# Designing an antibody Fv against an N-acetyltransferase

The target is an N-acetyltransferase from Betaproteobacteria, or possibly one domain of it: METMTAAIYATRVHLRLLVEDDLEMTLAWRNRDEVRRWFKQSDVISLESHRAWFTKHQLVDDAFMFVVEENATNAPVGQVSIYAIDREVGEAEVGRFIAAPGISGQGYMRDAISALVHFAFSDLRLQRVYLEVLADNARAIRLYESLAFRKHGEHDGLVVMELRAG

The starting antibody Fv, numbered sequentially along each chain, is: VH: QVQLVESGGGVVQPGRSLRLSCAASGFIFDHYNMHWVRQAPGKGLEWVALIKLLEDRKYYSDSVKGRFTISRDNSKNTLYLQLKSLRPDDTAVYYCVGSIQKISKMGDVHWGQGTLVTVSS VL: DIQMTQSPSSLSASIGDRVTITCRASRHIDKRLNWYQHKPGRAPKLLIYEVSKLKAGVPSRFSGSGSGTDFTFTISSLQPEDFATYYCQQYSSRSWAFGGGTKVDIK

Structure prediction before any mutation:
Amino acid sequence: METMTAAIYATRVHLRLLVEDDLEMTLAWRNRDEVRRWFKQSDVISLESHRAWFTKHQLVDDAFMFVVEENATNAPVGQVSIYAIDREVGEAEVGRFIAAPGISGQGYMRDAISALVHFAFSDLRLQRVYLEVLADNARAIRLYESLAFRKHGEHDGLVVMELRAG
Amino acid sequence: QVQLVESGGGVVQPGRSLRLSCAASGFIFDHYNMHWVRQAPGKGLEWVALIKLLEDRKYYSDSVKGRFTISRDNSKNTLYLQLKSLRPDDTAVYYCVGSIQKISKMGDVHWGQGTLVTVSS
Amino acid sequence: DIQMTQSPSSLSASIGDRVTITCRASRHIDKRLNWYQHKPGRAPKLLIYEVSKLKAGVPSRFSGSGSGTDFTFTISSLQPEDFATYYCQQYSSRSWAFGGGTKVDIK
Repeated sequence: METMTAAIYATRVHLRLLVEDDLEMTLAWRNRDEVRRWFKQSDVISLESHRAWFTKHQLVDDAFMFVVEENATNAPVGQVSIYAIDREVGEAEVGRFIAAPGISGQGYMRDAISALVHFAFSDLRLQRVYLEVLADNARAIRLYESLAFRKHGEHDGLVVMELRAG
Repeated sequence: QVQLVESGGGVVQPGRSLRLSCAASGFIFDHYNMHWVRQAPGKGLEWVALIKLLEDRKYYSDSVKGRFTISRDNSKNTLYLQLKSLRPDDTAVYYCVGSIQKISKMGDVHWGQGTLVTVSS
Repeated sequence: DIQMTQSPSSLSASIGDRVTITCRASRHIDKRLNWYQHKPGRAPKLLIYEVSKLKAGVPSRFSGSGSGTDFTFTISSLQPEDFATYYCQQYSSRSWAFGGGTKVDIK
């Protein structure tokens, strides 16, 4: 099984794997009040818990956590992730989309999610990606709809959206 | 020393419930995917359920889906299987199994000695 | 789900015999296949992982080969402690599957 070693390039951004040196930065992003409220677990996370979470992700081959960087500056602008990868069924979940402070509304996260979906369909050869989003998160739902995700189901206050290859 | 010790088996009537436990020691429990595997008398090994180390994602065989619930408590290093609506064909020795997901580490698998569940009227 | 067809279901052999067991997957599983030895009253014991890799402490008379859908397990010279039931197991999917088992009895 080949490991992923190269960044995923798109027009304005690229995705690179999360590394240990990123964890203080990504912890600060995750712990902002405006970010935490949209996660299923909304509590403030300790650095110890964040490092433990990172260590667990190094033990699996069905999840990739990315930092999004702007191409021109290499400035970190956010995170995107793909996980629960099932190569037999041809599907995976995408999520944990977090914008860095001060970059909202500039289209970087839209570009990053589009790049992630391309990676899923082209490199991982998946046929379907899906996500869960809180039903009252209208801004996120509109973003995903703009990327051609469509509603597929709803449960417990969560909307399931999907995008199929092809 | 790695140990997985199952408990909670016994004799029950059809339609009743049991809860199996598996106590783990000698390894970092929350770094492992955990499985239940069973063997009915005179039969081969049958995979039953999986709970993954990430986000406690759960998967079940078709034969038990909707009736059995796998869970884990990482603070107690314990794996559970809740068996509901038991049938005579659920009679088996139930094994607790721990594995690392990465293929390069699949030689690192641990089995318990099993606990017997007998479903009869 | 991926089905594993193992043959034979049983065989009789003498000490020193070469024993061969086959396993076929219903779909391509690459090299994601284990072989276990199981004796009554004991937990299954992993012998071989990734088709052909011997677990530490497993004697070299045990070997495995194959890829994709067709796999073979061999004991080159059967020893008294090798009388047991052997299982193949795929781990290509999350829902593991085992072959039906091969009981190796003394002739």

All structures and binding outcomes here are computed predictions, and none has been measured.

Trial 1. We begin with heavy-chain D108N + light-chain R94Q. D108 has no stable contact with the target, while R94 lies against target D86 in a salt bridge. The pair is predicted to diminish binding, so we keep the parent. Q94 hydrogen-bonds to target D62 and the I85 backbone, and N108 stays uninvolved. Losing the salt bridge might matter, but we cannot separate the two substitutions.

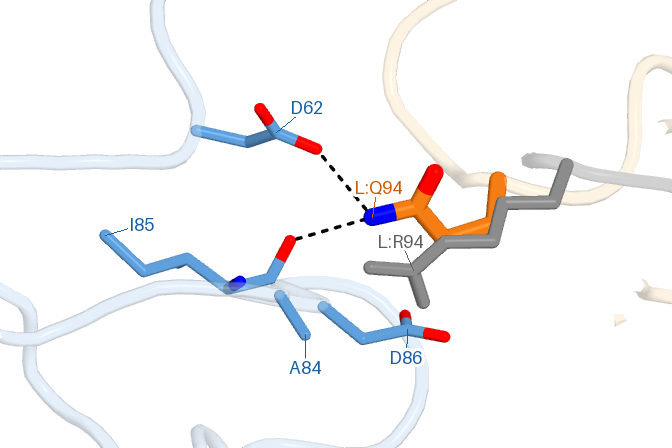
Light-chain R94Q near target D62, I85 and D86, with the old side chain gray, the new one orange and target residues blue. These views use one predicted model apiece and draw its polar contacts as dashes; the discussion ignores those that don't recur across predictions.

Trial 2. Next is heavy-chain M106A + light-chain R94Q, replacing a methionine with no lasting target contact and the arginine paired with target D86. This is predicted to be neutral, and the parent stays. Q94 makes the same hydrogen bonds and now also rests against D86, which suggests that a neutral amide can stand in for the charge.

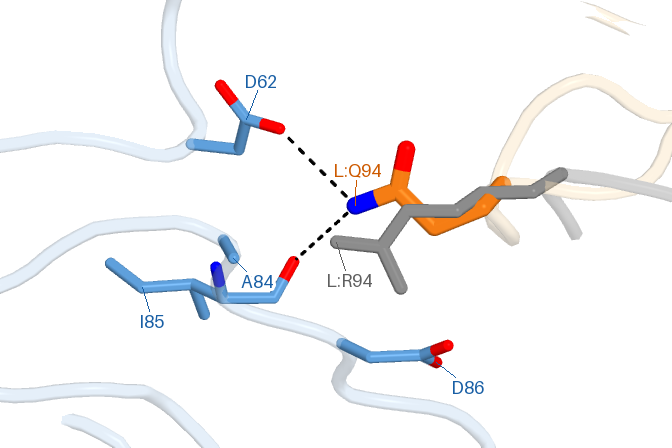
Light-chain R94Q beside target D62, A84, I85 and D86.

Trial 3. Now take heavy-chain L53M + light-chain R94K. L53 sits against target K56, L59 and V60, and R94 pairs with target D86. The combination is expected to hurt binding and is dropped. K94 keeps the salt bridge, but M53 loses V60, and heavy-chain R57 leaves target A84. Flexible methionine may fill this hydrophobic patch less well than branched leucine.

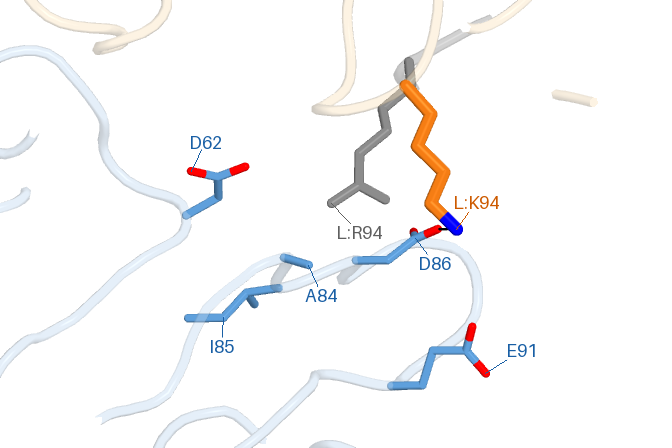
Light-chain R94K with target D62, I85, D86 and E91.

Trial 4. In light-chain R32W + S93I, the old residues only graze the target, at M1 and E88 respectively. The prediction is impaired binding, so the parent stands. W32 merely brushes target E88, while I93 settles against D62, I85 and D86. Added contact is no guarantee: these greasy side chains may be poor company for acidic loops.

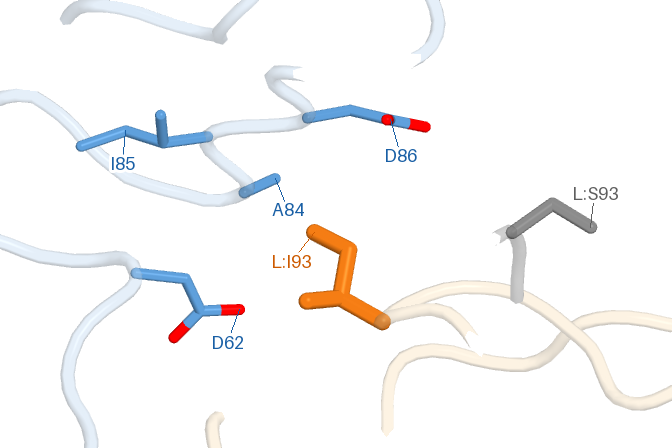
Light-chain S93I near target D62, I85 and D86, with the old binder laid onto the new pose.

Trial 5. We try heavy-chain I28T + light-chain S93P + R94Q. I28 has no stable contact, S93 grazes target E88, and R94 pairs with D86. These substitutions are predicted to boost binding, giving us a new parent. P93 rests on target D62, Q94 repeats its contacts from trial 2, and light-chain R32 gains a salt bridge to target D61. Proline may steady light-chain CDR3, though T28, despite making no contact, could also contribute.

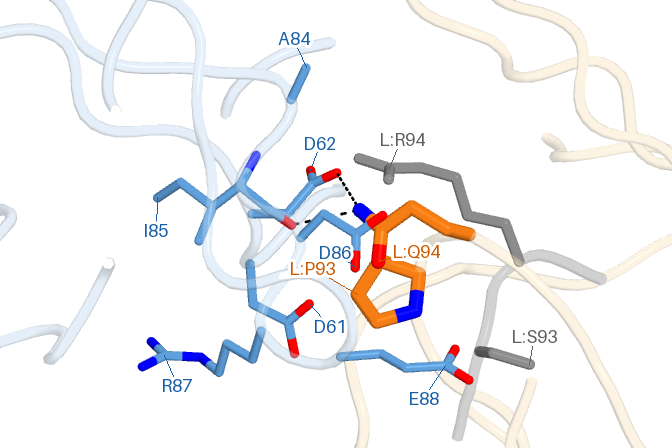
Light-chain S93P + R94Q among target D61, D62, I85, D86 and E88.

Trial 6. Heavy-chain D108N + light-chain Y91L changes two residues that lack steady target contacts. The pair is predicted to be beneficial and is carried forward. Neither new residue engages the target, and light-chain Q94 loses its hydrogen bond to target D62, so the contacts do not explain the gain. D108N also appeared in trial 1, so its company evidently matters.

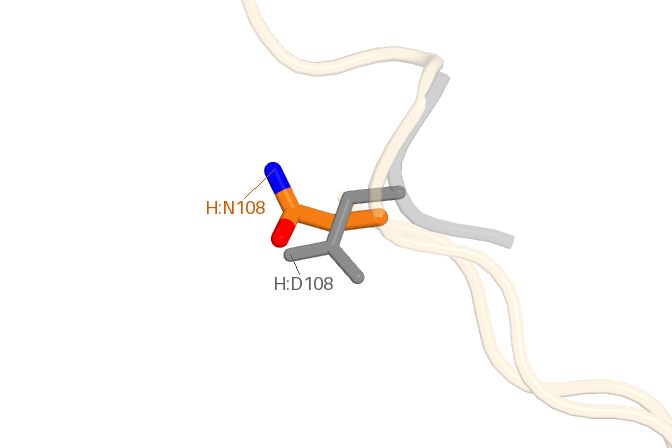
Heavy-chain D108N, with no target residue close enough to be drawn.

Trial 7. Consider heavy-chain K52R + Q101F + light-chain P93S. K52 forms a salt bridge with target D62, Q101 lies on V60 and hydrogen-bonds to D61 and D62, and P93 rests on D62. The set is predicted to be strongly deleterious, and we discard it. R52 keeps the bridge and S93 adds a hydrogen bond to the target I85 backbone, but F101 only leans on D62. A phenyl ring cannot replace glutamine's hydrogen bonds, a plausible part of the cost.

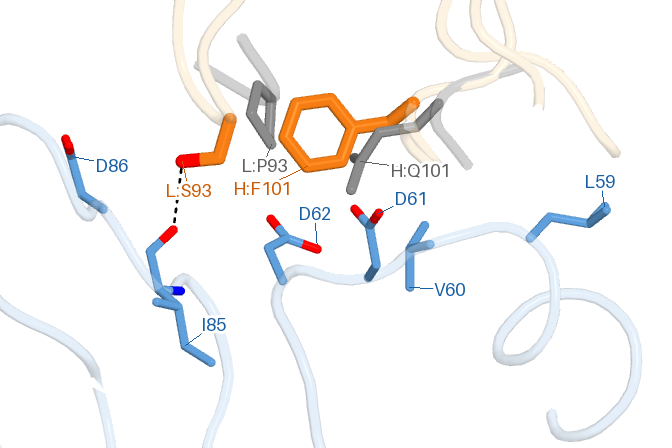
Heavy-chain Q101F + light-chain P93S near target V60, D61, D62 and I85.

Trial 8. Next come heavy-chain L54I + M106A + light-chain S92T. In the parent, L54 touches target K56 and V60, M106 has no stable contact, and S92 hydrogen-bonds to target E88. Together they are expected to help binding, and this becomes the parent. I54 lies against K56 and H57, while A106 and T92 make no lasting contact. Heavy-chain K102 gains packing on target V60 but gives up its hydrogen bond to the Q58 backbone. A better fit around the helix end is one possible reason.

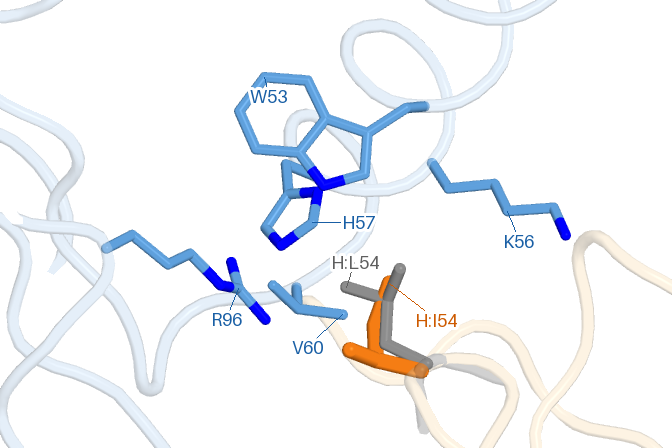
Heavy-chain L54I beside target K56, H57 and V60.

Trial 9. We turn to heavy-chain K52I + K102R + light-chain P93S. K52 and P93 both meet target D62, while K102 lies along L59, V60 and D61 and shares a backbone hydrogen bond with L59. Binding is predicted to diminish sharply, so the parent remains. R102 and S93 add hydrogen bonds to the target backbone, but I52 loses contact, and heavy-chain R57 swaps its salt bridge from target E93 to D62. Removing the lysine's charge may disrupt the pairing across this acidic surface.

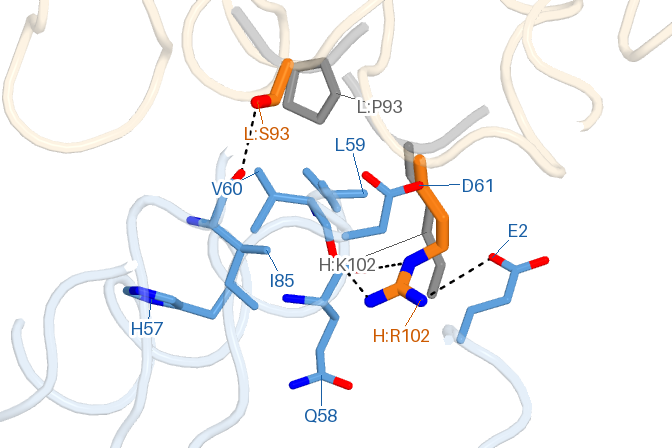
Heavy-chain K102R + light-chain P93S near target Q58, L59, V60, D61 and I85.

Trial 10. Heavy-chain K52R + Q101F + K102R alters three residues that together cover target L59 through D62. This is predicted to be very harmful to binding and is set aside. R52 keeps its salt bridge and R102 gains one to target E2, but F101 again lacks the hydrogen bonds. The pose shifts, and heavy-chain D30 loses its bridge to target K56. The larger side chains may not fit the original arrangement.

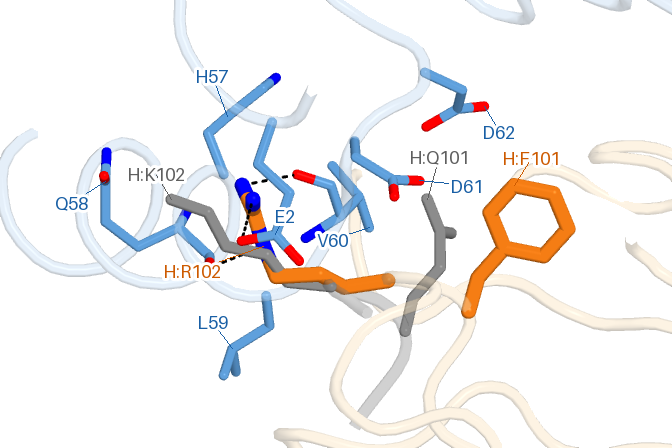
Heavy-chain Q101F + K102R with target E2, Q58, V60, D61 and D62.

Trial 11. Here is heavy-chain D30G + H31L + light-chain R32V. D30 and R32 form salt bridges with target K56 and D61 respectively, and H31 rests on L59. The trio is predicted to impair binding severely, and we keep the parent. No reliable pose emerges, so new contacts are unknown. Removing both charged partners plausibly leaves the antibody poorly anchored.

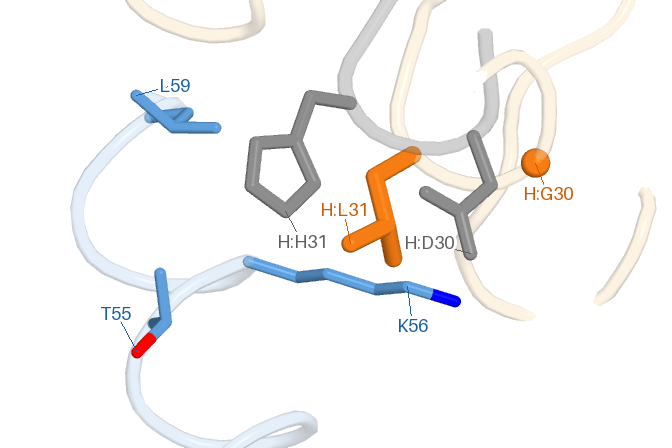
Heavy-chain D30G + H31L near target T55, K56 and L59, with the variant laid onto the earlier design's pose.

Trial 12. We try heavy-chain D30S + light-chain T92G + Q94N. D30 pairs with target K56, T92 has no stable contact, and Q94 lies on D86 while hydrogen-bonding to the I85 backbone. The variant is expected to hurt binding and is not kept. S30 and G92 only skim the target, and the shorter N94 hydrogen-bonds to D86 instead. The lost salt bridge may contribute, as may the loosening of heavy-chain CDR3 from target L59 and D61.

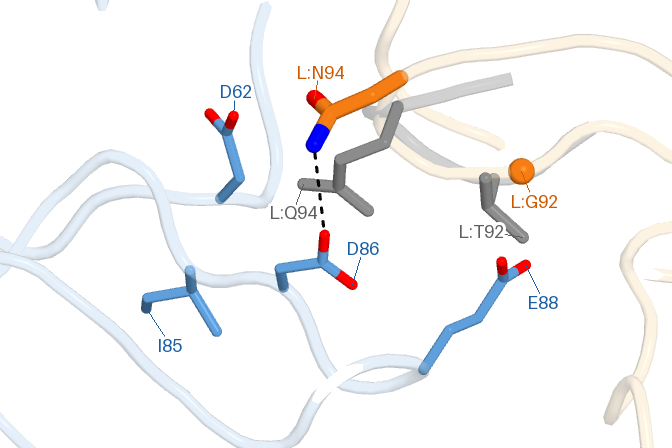
Light-chain T92G + Q94N near target D62, I85, D86 and E88.

Trial 13. In heavy-chain S104P + light-chain R32K + P93R, S104 grazes target E2, R32 pairs with D61, and P93 rests on D62. We get a large predicted drop in binding, and the parent stands. K32 and R93 both form salt bridges with D61, yet the heavy chain loses its bridge to target K56 and some packing on L59 and V60. Extra positive charge apparently cannot make up for a disturbed fit.

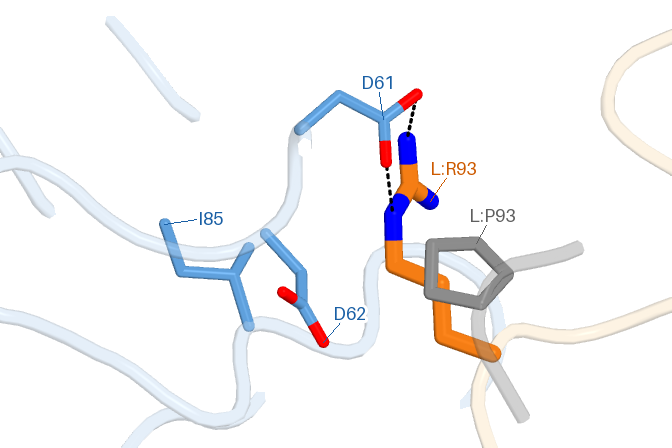
Light-chain P93R beside target D61, D62 and I85.

Trial 14. Heavy-chain S104N + light-chain P93L again replaces the residues near target E2 and D62. It is predicted to be strongly deleterious and is dropped. N104 makes no lasting contact. L93 touches target D61 and D62, while heavy-chain Q101 loses its hydrogen bond to D61 and K102 its packing on V60. Leucine may crowd this loop or lack proline's rigidity, though position 104 changes too.

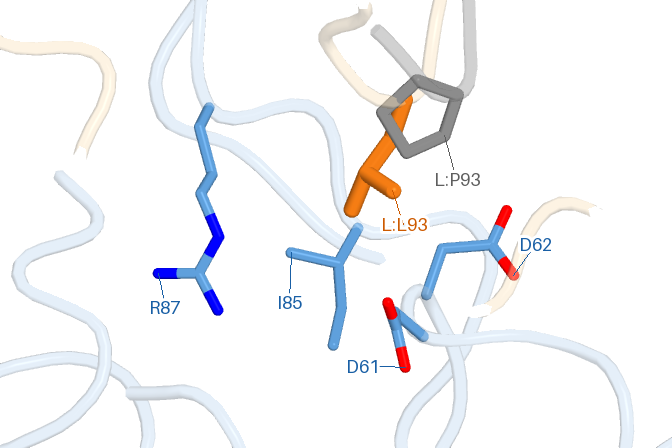
Light-chain P93L with target D61, D62, I85 and R87.

Trial 15. Now take heavy-chain D30G + L53P + E55D. D30 and E55 form salt bridges with target K56 and R96 respectively, and L53 covers K56, L59 and V60. These substitutions are expected to hurt binding badly, so the parent is retained. The model finds no dependable pose. Glycine removes a charge, aspartate shortens another's reach, and proline may distort heavy-chain CDR2, so any of them could be responsible.

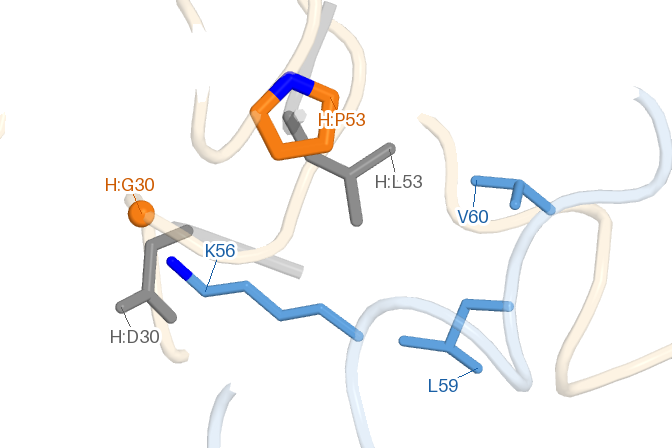
Heavy-chain D30G + L53P near target K56, L59 and V60, with the variant laid onto the earlier design's pose.

The best design comes from trial 8 and carries heavy-chain I28T + L54I + M106A + D108N and light-chain Y91L + S92T + S93P + R94Q. Its interface is modelled with confidence, and it is predicted to bind far better than the start.

Its sequence is: VH: QVQLVESGGGVVQPGRSLRLSCAASGFTFDHYNMHWVRQAPGKGLEWVALIKLIEDRKYYSDSVKGRFTISRDNSKNTLYLQLKSLRPDDTAVYYCVGSIQKISKAGNVHWGQGTLVTVSS VL: DIQMTQSPSSLSASIGDRVTITCRASRHIDKRLNWYQHKPGRAPKLLIYEVSKLKAGVPSRFSGSGSGTDFTFTISSLQPEDFATYYCQQLTPQSWAFGGGTKVDIK

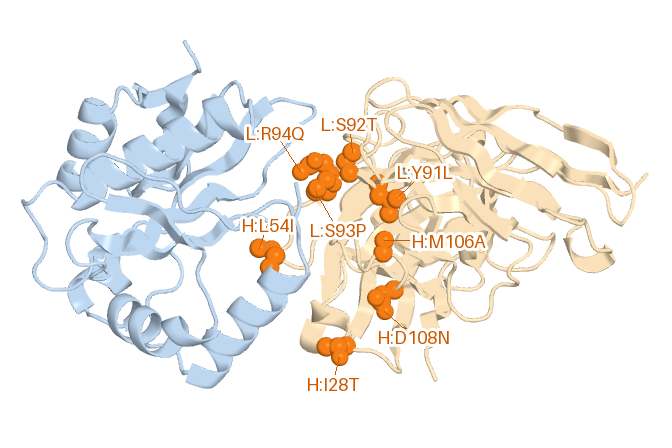
The whole final complex, with the target pale blue, the binder pale orange and side chains that differ from the start shown as orange spheres.

So what does this target want? Substitutions always come in groups here, so each preference is an inference. Around the target's K56 to V60 stretch, the predictions favor branched hydrophobic side chains at heavy-chain 53, 54 and 100, with H31 resting on L59 and an acid at heavy-chain 30 to meet K56.

At target D61 and D62, they favor positive charges and hydrogen-bond donors: heavy-chain K52 and Q101 and light-chain R32, with heavy-chain K102 lying alongside. Heavy-chain E55 and R57 complement target R96 and E93, and light-chain R27 pairs with target E88. Light-chain 93 appears to suit proline, and its neighbor at 94 suits a glutamine that reaches the target I85 backbone.

The predictions argue against removing the charge at heavy-chain 30 or 52, putting phenylalanine at heavy-chain 101, enlarging heavy-chain K102, or replacing heavy-chain L53 or light-chain P93. Above all, they disfavor gaining a new contact at the cost of the fit along target K56 to D62.